The target was a caspase family protein from Streptomyces, possibly a single domain of it: MSVLPDPGASRAVLIGTSRYDHLEQLPAVSNNLTALADLLIGPLSLRMSTPHVTVVENPPDPATVMDPLRQAAAEATDTLIVYYAGHGLIDLHDALTLALPHTQPG

The starting design was this 64-residue minibinder: MKRKGYLVVKRVKEKDKEIPFYQILYVKGNEEVFEILREFLKEQLKKYYSEEEIEEKIKIYEVN

The predicted pose of the binder on its target:
């Protein structure tokens, strides 16, 4: 169907950080990742192929995020979906930095 | 691929504390998929926030 992502040519990367060394834990992030993955793959939903939906939970460093992103961006000729959920640290000028498990406040 | 969408959601957690919780959605190549996912994420937020709070906390940026 023309609305649905083509399962052979579409990729999704769902990234979330729910556990932190120095910031408040966000267990709801794990729930969001699961709910989005189910929506993308579900037969009554977007029907993406399971191997083409990558879930990256609690990546220890930026490379763990960037590698699947590069691969998905190279392979997605129809639809690319990227989702991130987690803490953001905002300075006085509203610049946003996305936190990973080891990020320190400040 | 031309169209991109962003969804930034800032979560306010109880009392006088504001704890930033962000969701960023990016979809290239299918605007209808972006809208479907955006609405899904907004429905998930209704478990925690009123519609007025959601409208204030969700910012959508388009990039060409």
């Amino acid at each position: 169907m023309s609305v649905l992502p083509d399962p052979g040519a579409s990729r999704a990367v769902l990234i979330g950080t729910s556990r932190y060394d120095h910031l408040e834990q966000l267990p709801a992030v794990s729930n969001n990742l699961t709910a989005l993955a189910d929506l993308l793959i579900g037969p009554l939903s977007l029907r993406m192929s399971t191997p083409h939906v990558t879930v990256v939970e609690n990546p220890p460093d930026p490379a763990t995020v960037m590698d699947p992103l590069r691969q998905a961006a190279a392979e997605a000729t129809d639809t690319l979906i990227v989702y991130y959920a987690g803490h953001g640290l905002i300075d006085l000028h509203d610049a946003l930095t996305l936190a990973l498990p080891h990020t320190q406040p400040g | 691929m031309k169209r991109k969408g962003y969804l930034v959601v800032k979560r306010v957690k109880e009392k006088d504390k504001e704890i930033p919780f962000y969701q960023i959605l990016y979809v290239k190549g299918n605007e209808e998929v972006f809208e479907i996912l955006r609405e899904f994420l907004k429905e998930q937020l209704k478990k925690y926030y009123s519609e007025e709070e959601i409208e204030e906390k969700i910012k959508i940026y388009e990039v060409n």

The site centred on a target strand around Leu80 to Gly86. The binder laid its second strand alongside, pairing backbone to backbone, while its first helix covered the target's Leu36, Leu39, Leu40 and Ile81. Every structure and binding outcome here was computed, and none was measured. Each mutant was built on the baseline, the best design up to that point.

In the Phe21Trp/Val27Thr/Phe40Trp/Leu41Phe mutant, predicted recognition of the target was intact. Each new side chain kept its predecessor's partners, with binder Trp21 against the target's Leu26 and Val29, and binder Trp40 against its Ala35, Leu36 and Leu39. These nonpolar patches apparently accepted larger rings without rewarding them, and the starting design remained the baseline.

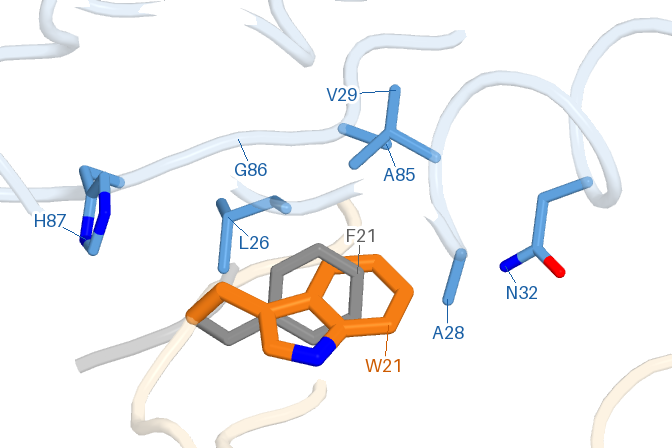
Phe21Trp near the target's Leu26, Val29 and Ala85, with the old side chain gray, the new one orange and target residues blue. Only one of the repeated predictions is pictured each time, with dashes for its possible hydrogen bonds; the text goes by what most predictions agree on, which may be fewer bonds.

The sequence containing Glu18Lys/Pro20Ala/Lys28Phe was predicted to bind more tightly and became the baseline. Binder Ala20, which has the backbone NH that proline lacks, paired with the target's Gly88, and binder Lys18 paired with its Ile90. Binder Phe28 kept the backbone bond to target Leu80 and added packing there. The longer strand pairing plausibly helped, though no mutation was tested alone.

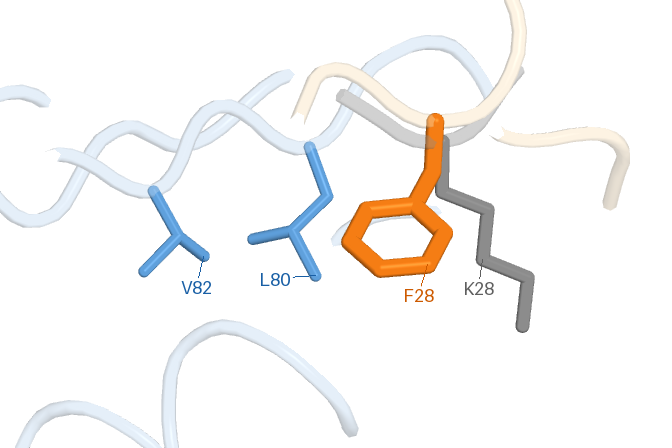
Lys28Phe beside the target's Leu80 and Val82.

The binder with Gln23Asp/Tyr26Phe/Asn30Ala underperformed the baseline in the model. Its Asp23 still hydrogen-bonded to the target's Tyr83, and its Phe26 still paired with Val82. Binder Ala30, however, gave up the bond to target Val3 while making a backbone bond to Thr79. That exchange, or a carboxylate near a largely nonpolar surface, may have been costly.

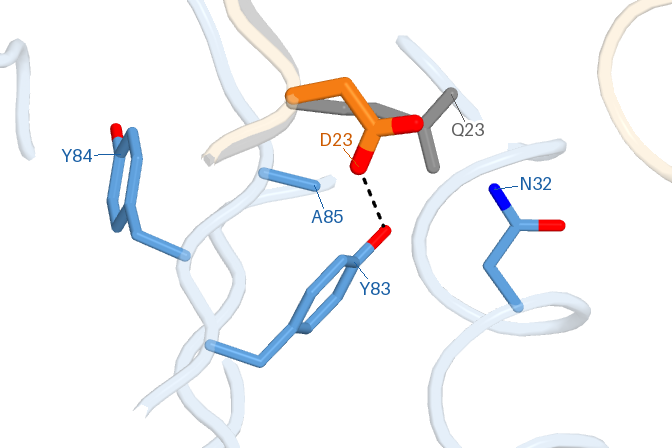
Gln23Asp among the target's Asn32, Tyr83 and Tyr84.

Next came Ile24Arg/Leu25Gly/Val33Leu/Leu37Thr, which greatly diminished predicted binding and left no reliable placement on the target. Binder Ile24 had rested on the target's Tyr84 and Leu98, Val33 on its Pro5 and Ile81, and Leu37 on its Leu39, Leu40 and Ile81. Charged and polar replacements probably suited these greasy surfaces badly, and glycine may have loosened the strand.

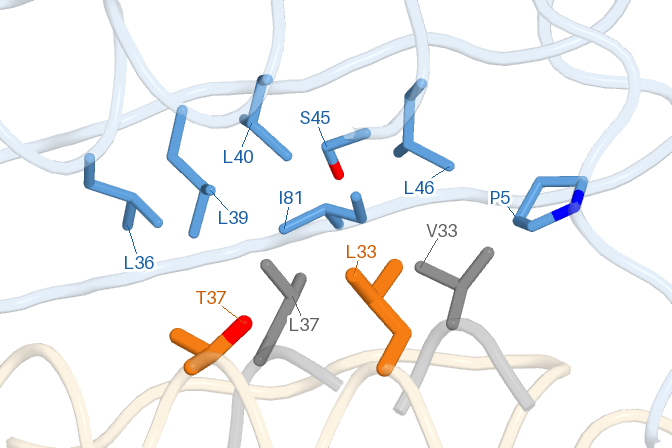
Val33Leu/Leu37Thr near the target's Pro5, Leu39, Leu40 and Ile81.

In the Ala20Ser/Tyr22Val/Tyr48Glu/Ile60Lys mutant, computed recognition was poorer. The backbone pairing survived, but the smaller Val22 of the binder reached the target's Leu96 without covering Gly88 as the ring had. That lost cover was a possible cause, since binder positions 48 and 60 made little or no contact before or after.

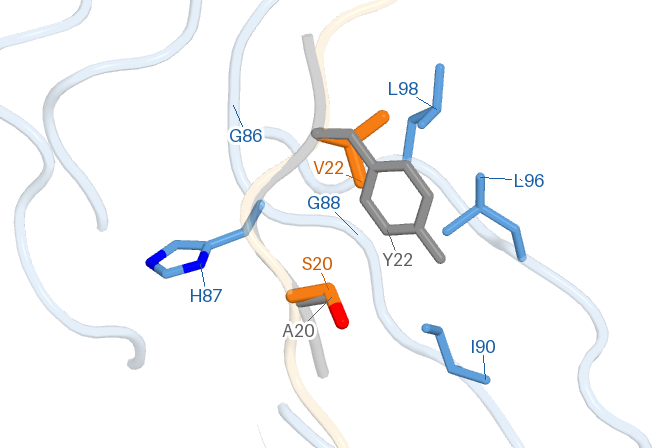
Tyr22Val/Ala20Ser beside the target's Gly86, Gly88 and Leu96.

The sequence containing Met1Leu/Leu41Thr/Tyr48Phe was expected to bind more loosely. Binder Leu1 lost methionine's faint contact with the target, Thr41 still sat on target Tyr83, and Phe48 gained packing on target Ala28. These contacts did not explain the decline.

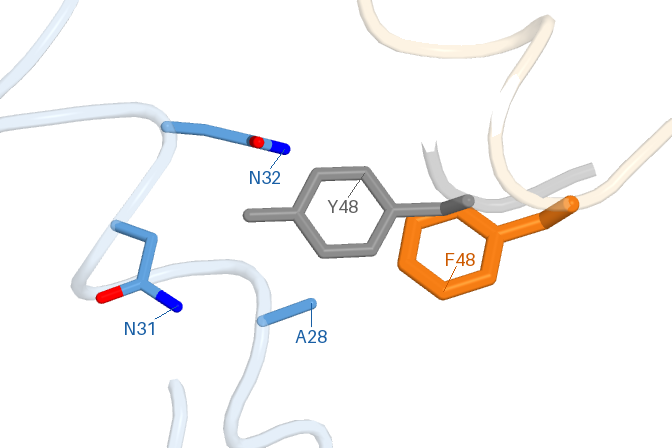
Tyr48Phe near the target's Ala28, Asn31 and Asn32.

The binder with Lys18Gln/Phe40Leu/Leu41Ile also fell short of the baseline in the prediction. Its Gln18 kept the backbone bond to target Ile90 but stopped packing there. Its Leu40 reached only target Leu39, where the ring had also covered Ala35 and Leu36, and its Ile41 merely grazed target Tyr83. Thinner nonpolar cover was the likely cost.

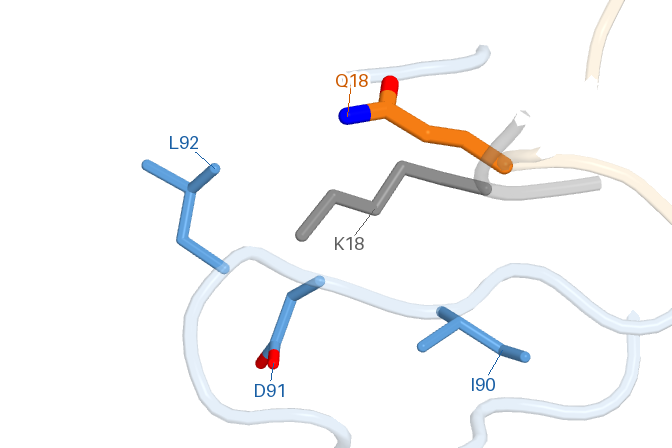
Lys18Gln beside the target's Ile90, Asp91 and Leu92.

With Ala20Pro/Phe28Asn/Ile60Lys, modelled binding was diminished. Restoring the binder's proline removed the backbone bond to target Gly88, and the one between binder Lys18 and target Ile90 went too. Binder Asn28 paired with target Leu80 but no longer packed on it. This supported the idea that the longer pairing mattered.

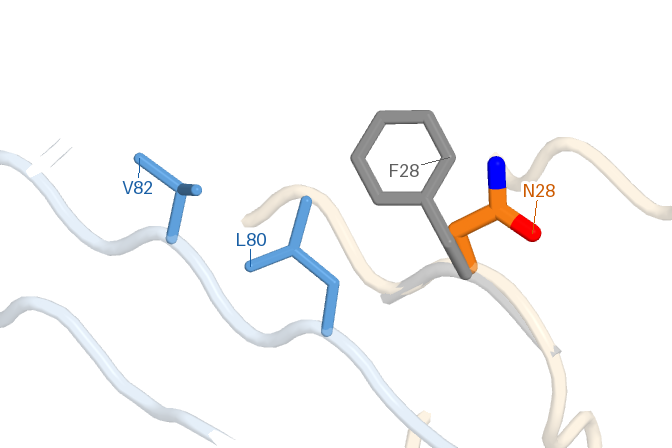
Phe28Asn beside the target's Leu80 and Val82.

In the Gly29Glu/Asn30Leu/Phe40Arg mutant, predicted recognition was far poorer, and no trustworthy complex emerged. Binder Gly29 had lain close to the target's Asp78 and Thr79, so glutamate may have brought crowding and repulsion. Leucine could not offer Asn30's side-chain bond to target Val3, and arginine put a charge where binder Phe40 had covered leucines.

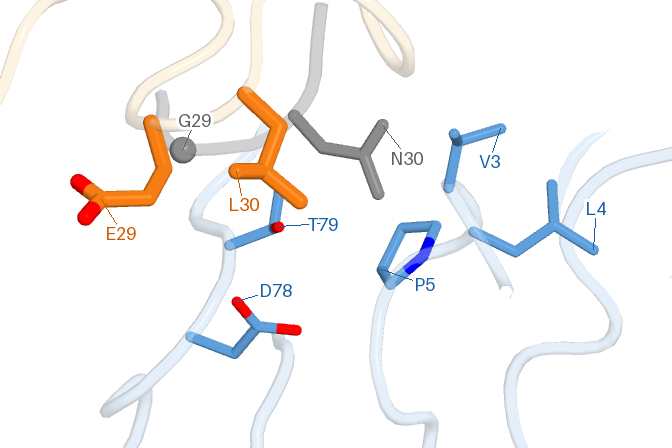
Asn30Leu/Gly29Glu near the target's Val3, Asp78 and Thr79.

The sequence containing Tyr22Leu/Asn30His/Tyr48His was computed to bind more loosely. Binder Leu22 kept tyrosine's partners and added target His87, while binder His30 traded the bond to target Val3 for one to Asp78. Elsewhere, packing on the target's Ala85 and Ile81 thinned, but a salt bridge to its Asp94 appeared, so the contacts offered no clear reason.

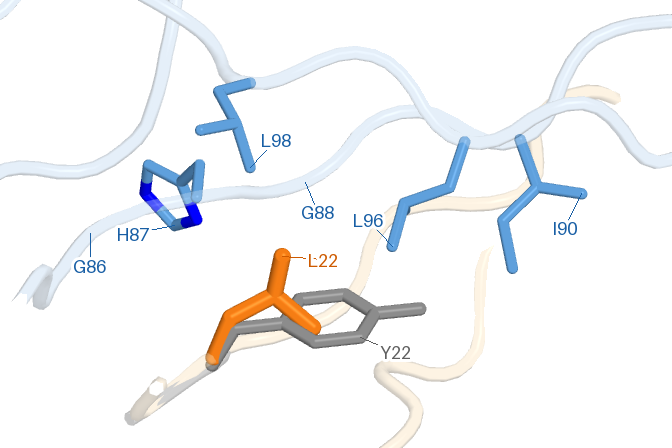
Tyr22Leu beside the target's His87, Gly88 and Leu96.

The binder with Phe21Pro/Phe28Lys/Tyr48Glu roughly matched the baseline in the model and was not carried forward. Its Pro21 touched only target Leu26, giving up Val29, Ala85 and Gly86, and its Lys28 kept just the backbone bond to target Leu80. Neither ring seemed essential, perhaps because the backbone pairing held.

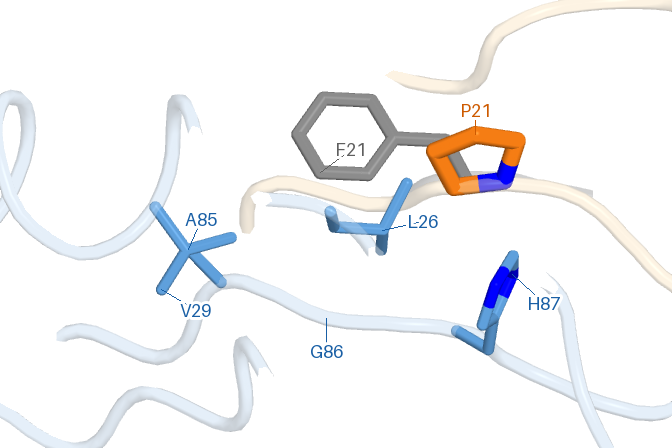
Phe21Pro near the target's Leu26, Val29 and Ala85.

Then came Lys17Glu/Phe21Pro/Phe28Lys/Asn30Ser, which enhanced predicted binding and became the baseline. Binder Lys28 now packed on target Leu80 and hydrogen-bonded to the backbone of Ala76, binder Ser30 preserved the bond to target Val3, and binder Lys2 formed a salt bridge with target Asp78. Binder Glu17 made no steady contact. Comparison with the previous mutant pointed to Glu17, Ser30 or the retained Tyr48, without separating them.

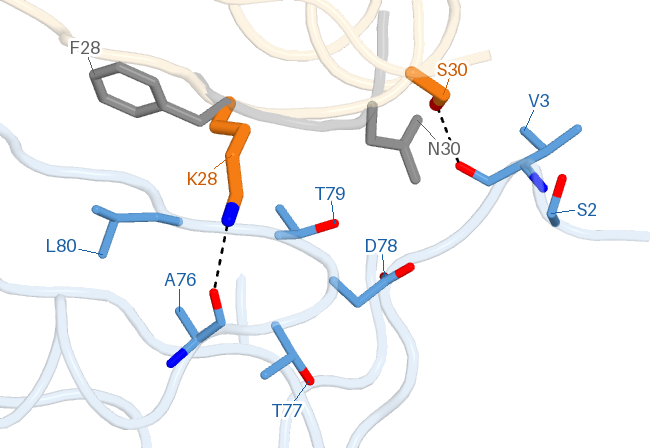
Phe28Lys/Asn30Ser near the target's Val3, Ala76, Asp78 and Leu80.

In the Ile19Gln/Tyr26Arg/Val27Ile/Lys28Leu mutant, computed recognition was far poorer, with no dependable binding arrangement. Binder Ile19 had packed on the target's His87 and Leu89, and Tyr26 on its Leu80 and Val82, so polar replacements were plausibly a poor match. Binder Leu28 also lacked an amino group to offer target Ala76.

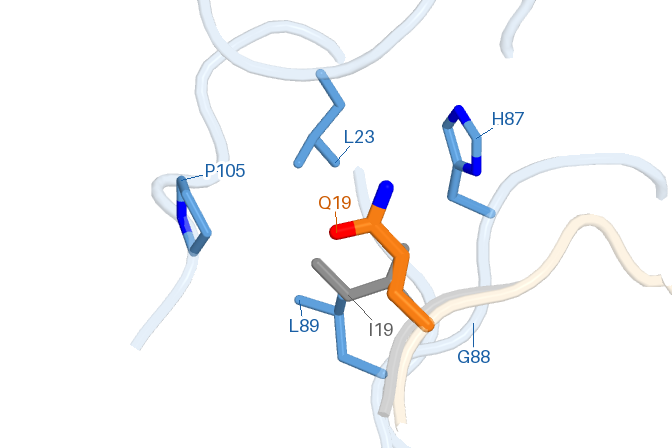
Ile19Gln near the target's Leu23, His87 and Leu89.

The sequence containing Lys18Tyr/Ile19Phe/Gly29Ser/Leu37Phe was predicted to bind far more loosely. The binder's Phe19 and Phe37 both touched more of the target, and its Ser29 hydrogen-bonded to target Thr79. Yet binder Tyr18 lost the pairing with target Ile90, and the salt bridge to Asp78 vanished. The added bulk may have shifted the binder out of its fit.

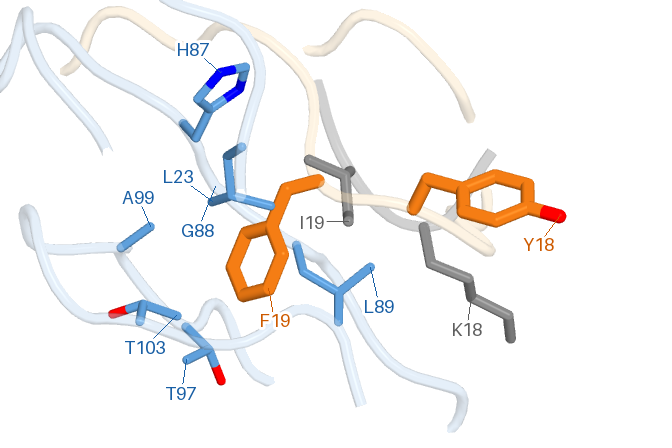
Ile19Phe/Lys18Tyr among the target's Leu23, His87, Leu89 and Thr97.

The binder with Ala20Asp/Tyr26Phe/Ile36Leu/Phe40Ser fell far below the baseline in the prediction. Its Asp20 and Phe26 kept their backbone bonds, but Phe26 lost target Leu80, and the salt bridge to Asp78 broke. In the binder's helix, Leu36 let go of target Leu39, and little Ser40 hardly reached the patch phenylalanine had covered, probably a substantial loss.

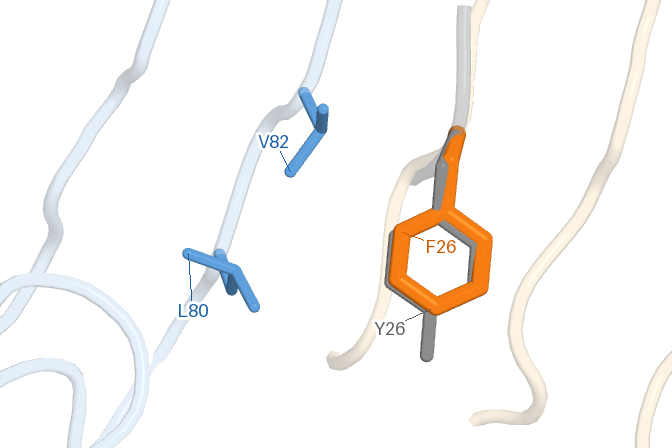
Tyr26Phe beside the target's Leu80 and Val82.

With Gln23Asp/Tyr48Glu/Glu62Asp, expected binding was diminished. Binder Asp23 kept glutamine's contacts with target Tyr83, binder Glu48 lost the packing on target Ala28, and position 62 stayed out of contact. Since Glu48 had appeared in a neutral mutant and Asp23 in a poorer one, suspicion leaned toward the aspartate.

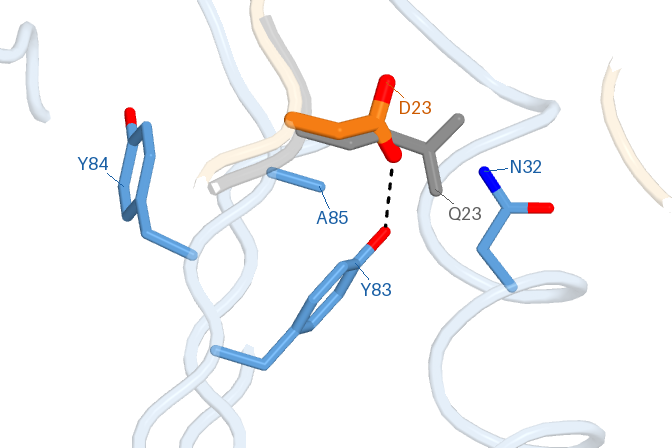
Gln23Asp near the target's Asn32, Tyr83 and Ala85.

In the Arg11Tyr/Ile36Met/Leu37Val mutant, modelled recognition was poorer. Binder Met36 kept target Leu46 but lost Leu39, and the shorter binder Val37 moved from target Ile81 to Leu36. Position 11 made no steady contact either way, and the salt bridge to target Asp78 was lost. The helix seemed to need the right shapes as well as hydrophobicity.

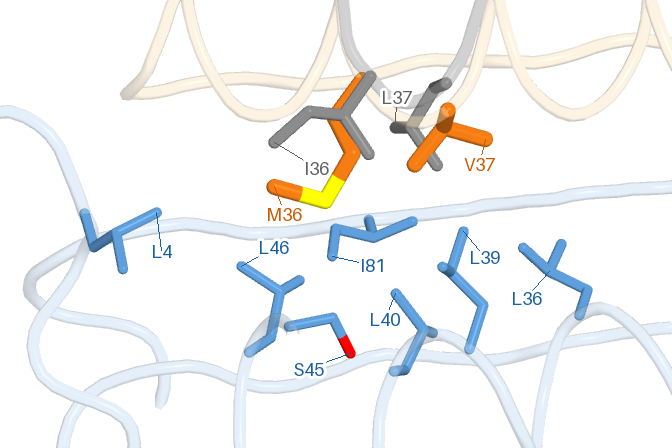
Ile36Met/Leu37Val near the target's Leu36, Leu39, Leu46 and Ile81.

The sequence containing Val27Leu/Lys28Asp/Gly29Leu was computed to bind far more loosely and found no convincing position on the target. Aspartate could not donate the bond that binder Lys28 had made to target Ala76, and it brought negative charge near target Asp78. Leucine at binder position 29 may also have crowded target Thr79.

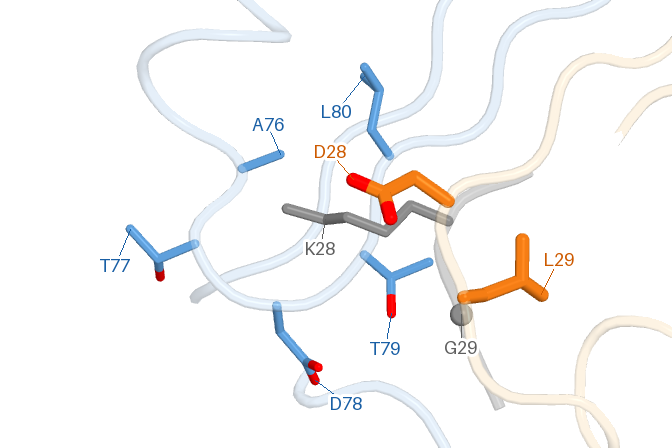
Lys28Asp/Gly29Leu near the target's Ala76, Asp78, Thr79 and Leu80.

The best design overall carried Lys17Glu/Glu18Lys/Pro20Ala/Phe21Pro/Asn30Ser, with Lys28 restored. It was predicted to bind far better than the start, through a confidently modelled interface, and its sequence was: MKRKGYLVVKRVKEKDEKIAPYQILYVKGSEEVFEILREFLKEQLKKYYSEEEIEEKIKIYEVN

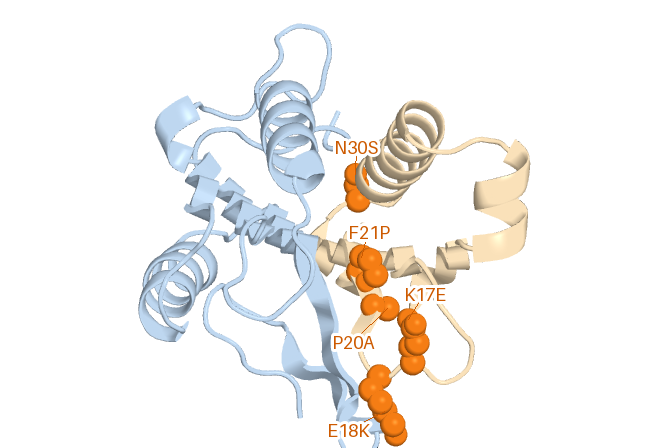
The whole final complex, with the target pale blue, the binder pale orange and side chains that differ from the start as orange spheres.

The predictions favored a long strand pairing, with binder positions 18, 20, 22, 24, 26 and 28 facing the target's Ile90, Gly88, Gly86, Tyr84, Val82 and Leu80. Along the binder's strand they favored Ile19, Ile24, Tyr22 and Tyr26 for nonpolar cover and a neutral Gln23 against target Tyr83, while position 21 accepted either an aromatic ring or proline. At the ends they favored Lys18 and Lys28, then Gly29 and a small polar residue at 30 bonding to target Val3, with binder Lys2 reaching target Asp78.

In the binder's helix, they favored Val33, Ile36, Leu37 and a large aromatic at 40 over the target's Pro5, Leu39, Leu46 and Ile81. They argued against proline at binder position 20, aspartate at 23 or 28, any added bulk at 29, and polar residues at 19, 24, 37 or 40. Because mutations always came in groups, each preference remained an inference.